Supplementary note: sequential edits to a 64-residue minibinder against an RNA polymerase beta subunit fragment

The target is the DNA-directed RNA polymerase subunit beta of Nocardia fluminea, possibly a single domain of it. Its site poses a mixed chemical problem. Strand residues M16, M47, V74, I76 and I81 and helix residues V65 and W69 offer greasy surface, while R4, R44, R72, D78 and D80 bring charge close by. A binder must cover the first without stranding charge against the second. Every structure and outcome described here is computed; none has been measured.

Target sequence: MTGRITMRAGLVGAVMMPIELAHRVRTTLDVRGVAPLPIIGHPRATMWTFLVRGDIVPVGDPAEVARLWAARVVVIRDGDIALPSPAPDPLMIRTWISPAISAFRPSGSVVLECARQCLAGQPRR

Starting binder sequence: NDEILDFLYALLGHSGFSKEQTKDISKFMKKNKVSAKDLEELLEETDDPKQKKQIRKFIKKLKQ

In the starting model, binder helix 1 supplies F7, L11 and H14 to the greasy surface, helix 2 sets D24, I25 and F28 against W69, and D48 and K50 form salt bridges with R4 and D80. Each trial below is compared with the running best, which at first is this starting design.

Trial 1 combines H14F in helix 1 with Q54N in helix 4. Relative to the running best, H14F/Q54N seems to leave predicted complex formation about unaffected, so the running best stays. H14 touches I76, I81 and A82 and its side chain hydrogen-bonds to the backbone of A82. F14 gives up that bond but reaches M16 and T49 while keeping I76 and I81. Greasy contact may simply offset the lost polar one. Residue 54 has no steady target contact in either form.

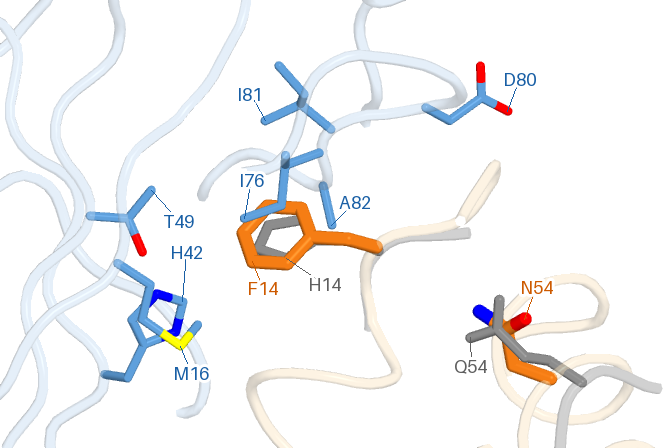
Close-up of H14F/Q54N, with the old side chains gray, the new ones orange and target residues including M16, T49, I76, I81 and A82 blue. Dashes in these pictures mark polar contacts in a single prediction; the text goes by what most predictions agree on, which may be fewer bonds.

Trial 2 combines A10V in helix 1 with D48P in a loop. A10V/D48P: a far worse binder, by prediction, and the running best stays. In the running best, A10 rests on H42, and D48 touches R4 and forms a salt bridge with it. The variant has no reliably modelled pose, so its own contacts cannot be read. Proline cannot carry the negative charge that pairs with R4, which may contribute, but the two edits are not separated here.

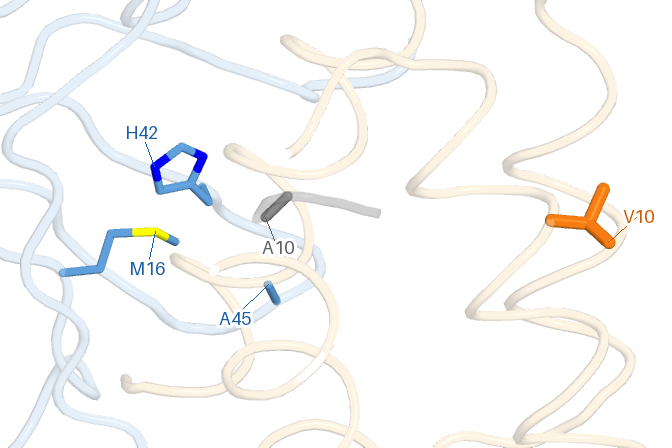
Close-up of A10V, the variant laid onto the earlier design's pose, with target residues M16, H42 and A45.

Trial 3 combines F7Y and L11K, both in helix 1. As a variant of the running best, F7Y/L11K is predicted to be a far weaker binder of the target and is not carried forward. F7 sits among M47, W69, R72 and V74, and L11 lies against W69 and V74. No dependable pose emerges for the variant. A likely reason is polarity: the pair brings a hydroxyl and a positive charge to a mostly greasy patch. Which edit costs more is unknown.

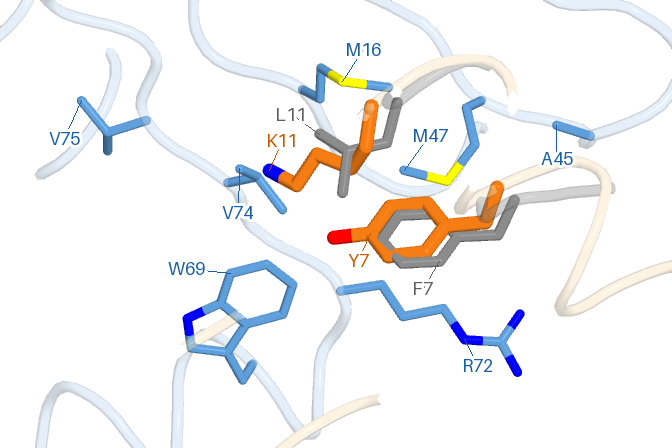
Close-up of F7Y/L11K, the variant laid onto the earlier design's pose, with target residues including M47, W69, R72 and V74.

Trial 4 combines F7V in helix 1 with D48Y in the loop. Predicted affinity for the target after F7V/D48Y: greatly reduced, and the running best stays. The modelled pose shifts. V7 now meets only H42, in place of the four residues F7 covered. Y48 finds R8, D78 and G79, with a hydrogen bond to D78, but the salt bridge from D48 to R4 is gone, as is the backbone hydrogen bond from G13 to R4. Valine is probably too small to fill the space of a phenyl ring.

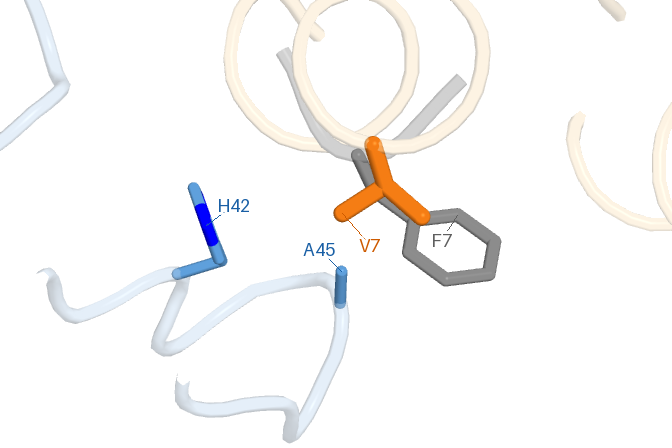
Close-up of F7V, the old binder laid onto the new pose, with target residues H42 and A45.

Trial 5 combines F7A and Y9N in helix 1. In terms of predicted binding, F7A/Y9N is a large step backward from the running best, which is kept. A7 only grazes A45 and M47, so contact with W69, R72 and V74 disappears. Y9 had rested on I93, and N9 holds nothing steadily. The small methyl group of alanine presumably leaves much of the greasy patch uncovered, though the loss at residue 9 may add to the cost.

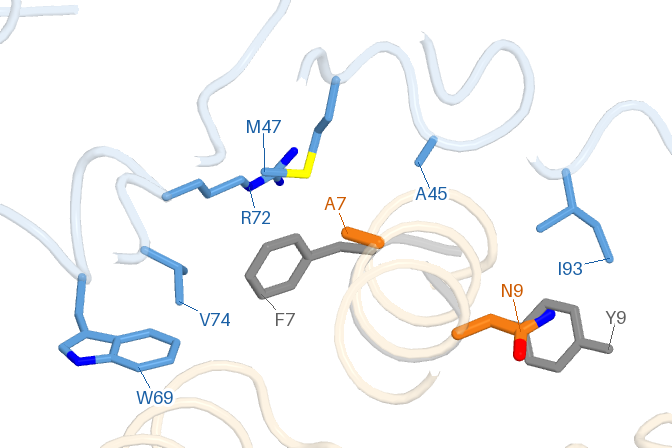
Close-up of F7A/Y9N, with target residues A45, M47, W69, R72, V74 and I93.

Trial 6 combines H14K in helix 1 with I25V in helix 2. The predicted affinity of the H14K/I25V variant, set against the running best, comes out far behind, and neither edit is kept. H14 lies on I76, I81 and A82, and I25 on W69. The variant yields no trustworthy pose. Lysine would place a positive charge where H14 meets greasy residues, a plausible reason for the loss. Valine is a milder change, being only slightly smaller than isoleucine, but its share is not isolated.

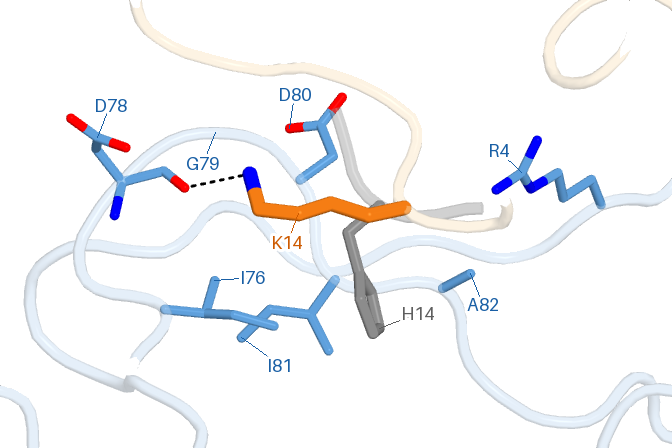
Close-up of H14K, with target residues including I76, D80, I81 and A82.

Trial 7 combines I4V with F7A in helix 1. Relative to the running best, I4V/F7A seems to strongly disfavor complex formation with the target in the model, and the running best stays. I4 makes only slight contact with R72, and V4 makes none that lasts. A7 again grazes A45 and M47 and loses the rest. F7A has now met a similar fate beside two different partners, which points to the missing ring as the probable main cause.

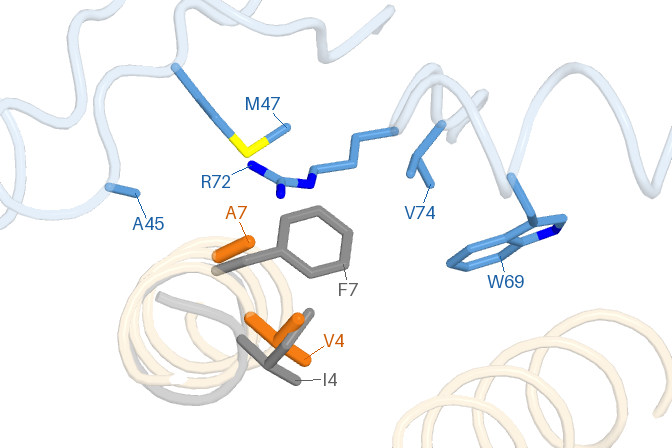
Close-up of I4V/F7A, with target residues A45, M47, W69, R72 and V74.

Trial 8 combines L11H in helix 1 with D24L in helix 2. L11H/D24L: a far worse binder, by prediction, and not carried forward. The modelled pose shifts. H11 touches M16, M47 and V74 but leaves W69, while L24 covers V65 as well as W69. H14 gains M16 and F17 gains I76. Against this, G13 and D48 both lose their bonds to R4. Putting a more polar ring in place of leucine may unsettle the greasy contact, but the contacts do not show which edit moves the binder.

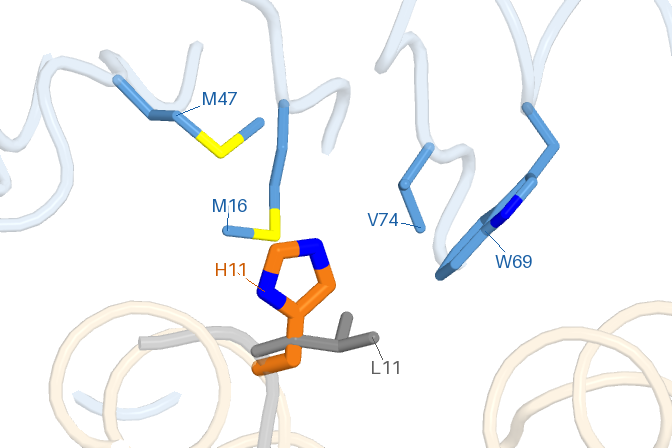
Close-up of L11H, with target residues M16, M47, W69 and V74.

Trial 9 combines E3D and D6Y in helix 1. As a variant of the running best, E3D/D6Y is predicted to be about an equally effective binder of the target, so the running best stays. D3 touches R72 as lightly as E3 did. Y6 keeps the contact of D6 with R44 and A45 and adds a hydrogen bond to R44. Tyrosine gives up the negative charge but still offers a polar group to the arginine, which may be why little changes.

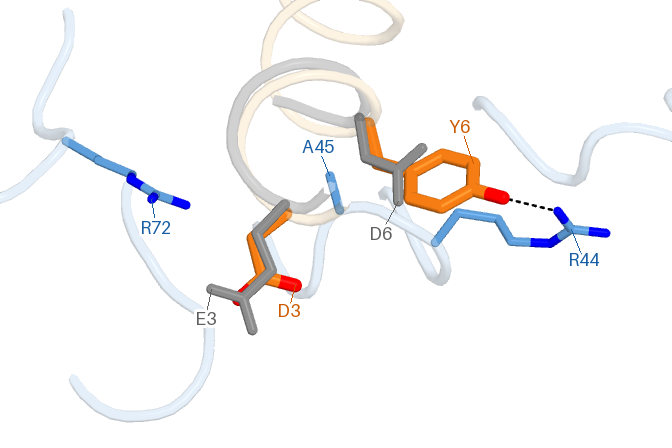
Close-up of E3D/D6Y, with target residues R44, A45 and R72.

Trial 10 combines G16E, in the loop after helix 1, with D24F in helix 2. Predicted affinity for the target after G16E/D24F: plainly reduced, and the running best stays. G16 barely meets D78 and G79. E16 forms a salt bridge with R8 but also sits near D80, which carries the same charge. F24 touches V65 and W69, more than D24 did, while H14 loses A82. Repulsion between E16 and D80 is a possible cause, though D24F is not tested apart from it.

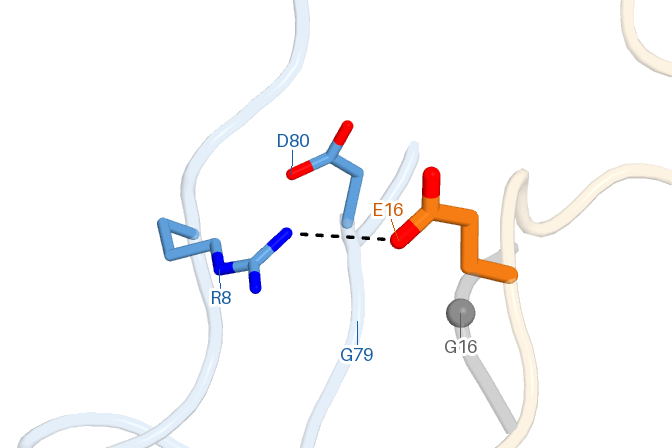
Close-up of G16E, with target residues R8, G79 and D80.

Trial 11 combines H14L at the end of helix 1 with S15A in the loop beside it. In terms of predicted binding, H14L/S15A is an improvement over the running best, and both edits are carried forward. L14 touches T49, I76 and I81 and has a backbone-to-backbone hydrogen bond with A82, where H14 had used its side chain. A15 rests on I76, while the backbone bond of S15 with D80 is no longer seen. F7 also gains M16, and the backbone of G13 gains a bond to R94. Leucine and alanine likely suit this greasy surface, but the gain belongs to the pair.

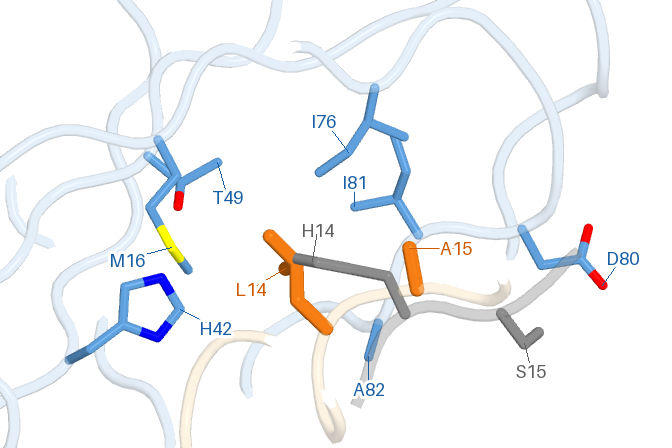
Close-up of H14L/S15A, with target residues including M16, T49, I76, I81 and A82.

Trial 12 combines G16S in the loop with D24Q in helix 2. The predicted affinity of the G16S/D24Q variant, set against the running best, comes out ahead, and both edits join H14L/S15A in the running best. S16 still makes only slight contact, with D78, G79 and D80. Q24 touches V65 as well as W69 and hydrogen-bonds to W69. Elsewhere, E3 forms a salt bridge with R72 and K50 gains contact with R4. An uncharged amide probably suits the tryptophan better than a carboxylate, though the credit is shared.

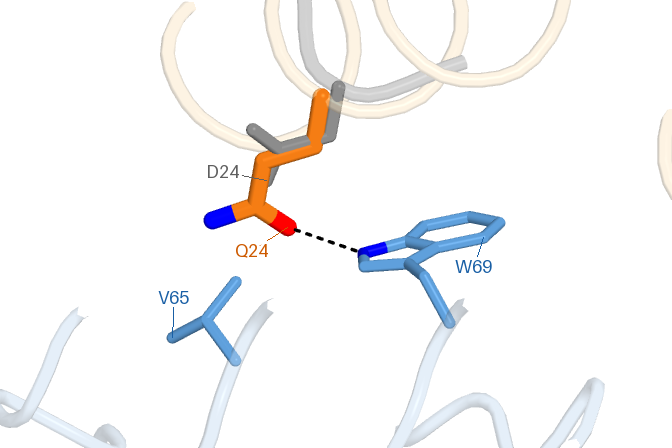
Close-up of D24Q, with target residues V65 and W69.

Trial 13 combines A10V in helix 1 with S26A in helix 2. Relative to the running best, A10V/S26A seems to leave predicted complex formation about unaffected, and the running best stays. V10 keeps H42 and adds A45, and Y9 gains I93, but L14 loses H42 and T49 and E3 loses its contact with R72. Residue 26 has no steady contact before or after. Small gains and losses may cancel. Since A10V is tolerated here, suspicion in trial 2 shifts toward D48P, although the surrounding design has changed.

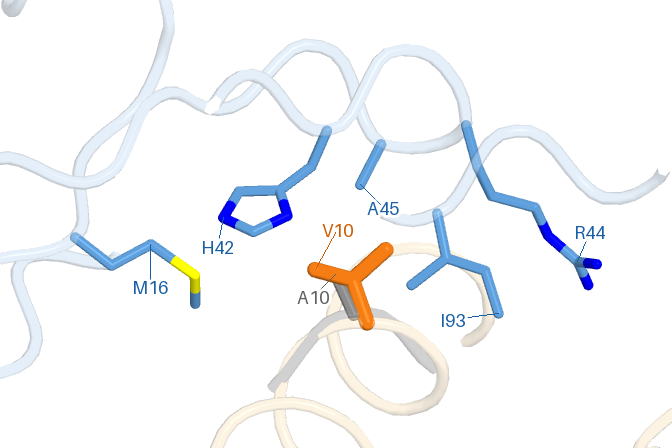
Close-up of A10V, with target residues M16, H42, R44, A45 and I93.

Trial 14 combines Q21N in helix 2 with K50M in helix 4. Q21N/K50M: about no change in predicted binding, so the running best stays. N21 keeps the side-chain hydrogen bond to the backbone of V75, as both residues carry an amide. M50 loses the salt bridge with D80 and the contact with R4 but rests on A82. S16 gains hydrogen bonds to D80, while E3 loses R72 and F7 loses M16. The new contacts may make up for the missing charge pair.

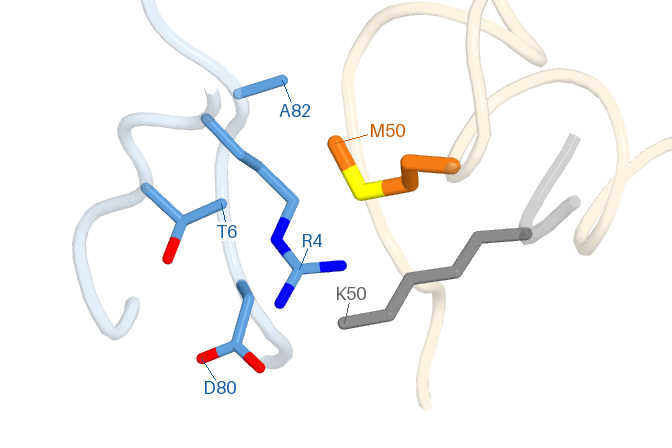
Close-up of K50M, with target residues R4, T6, D80 and A82.

Trial 15 combines D6G and F7H in helix 1. As a variant of the running best, D6G/F7H is predicted to be a far weaker binder of the target and is not carried forward. D6 touches R44 and A45 and forms a salt bridge with R44; G6 only brushes them. H7 keeps M47 and R72 but loses M16, W69 and V74. Histidine is aromatic yet more polar than phenylalanine, which may explain its poorer hold on the greasy patch. The missing charge at residue 6 could also matter.

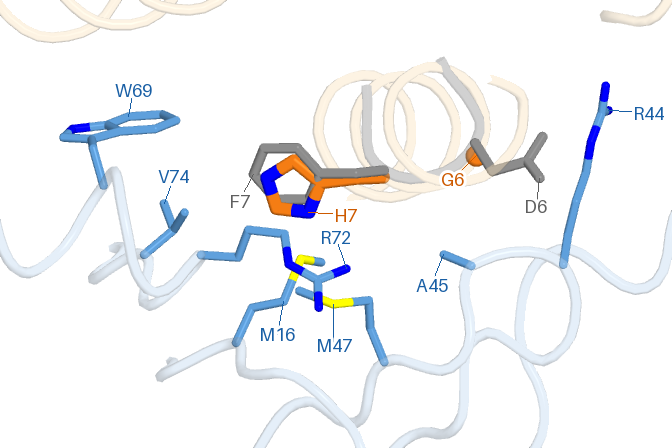
Close-up of D6G/F7H, with target residues including M16, R44, M47, W69, R72 and V74.

Trial 16 combines F7E in helix 1 with I25V in helix 2. Predicted affinity for the target after F7E/I25V: greatly reduced, and the running best stays. F7 covers M16, M47, W69, R72 and V74, and I25 lies on W69. No reliable pose is modelled for the variant. A negative charge among these mostly greasy residues is the likelier fault. I25V has appeared only beside drastic edits, so its own effect stays open.

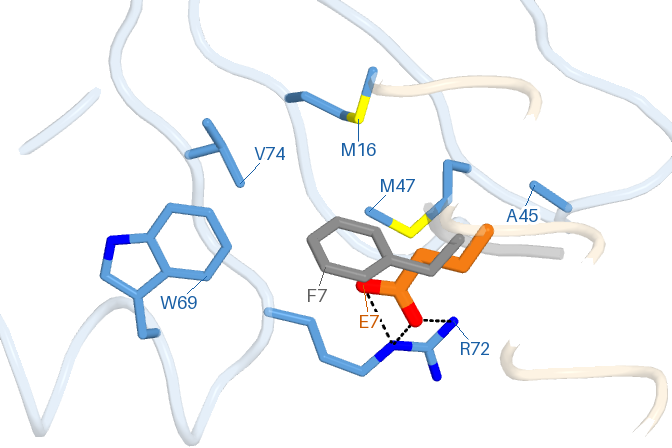
Close-up of F7E, with target residues including M16, M47, W69, R72 and V74.

The overall best is therefore the design from trial 12, which carries H14L, S15A, G16S and D24Q and is predicted to bind far better than the start.

Final binder sequence: NDEILDFLYALLGLASFSKEQTKQISKFMKKNKVSAKDLEELLEETDDPKQKKQIRKFIKKLKQ

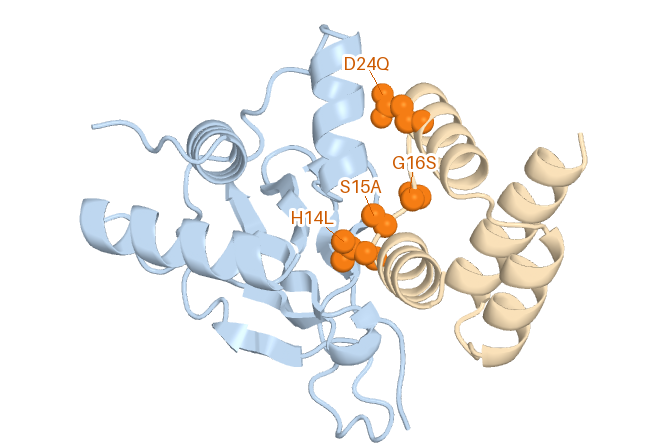
The whole final complex, with the target pale blue, the binder pale orange and the side chains that differ from the start shown as orange spheres.

Taken together, the predictions favor a binder that lays a greasy helix face on this target and keeps charge at its edges. Position 7 is the clearest case: tyrosine, valine, alanine, histidine and glutamate all accompany large predicted losses, so phenylalanine should stay, even though every one of those trials also changed another residue. Position 11 appears to want leucine, since lysine and histidine both fared badly in pairs. At position 14, phenylalanine is tolerated, leucine belongs to a winning pair and lysine to a losing one, which favors an uncharged, greasy side chain.

Against W69, glutamine at position 24 looks best, while leucine and phenylalanine appeared only in losing pairs whose other edits may be to blame. I25 is best left alone until valine is tested by itself. Position 10 accepts alanine or valine. Position 16 is better kept small, as glutamate there comes close to D80.

Around the edges, opposite charges are sensible: E3 toward R72, D6 toward R44, D48 toward R4 and K50 toward D80. They are not equally essential. Tyrosine at position 6 and methionine at position 50 cost little in the model, whereas both replacements of D48 came in failing pairs. What to avoid, above all, is shrinking F7 or placing charge in the greasy center.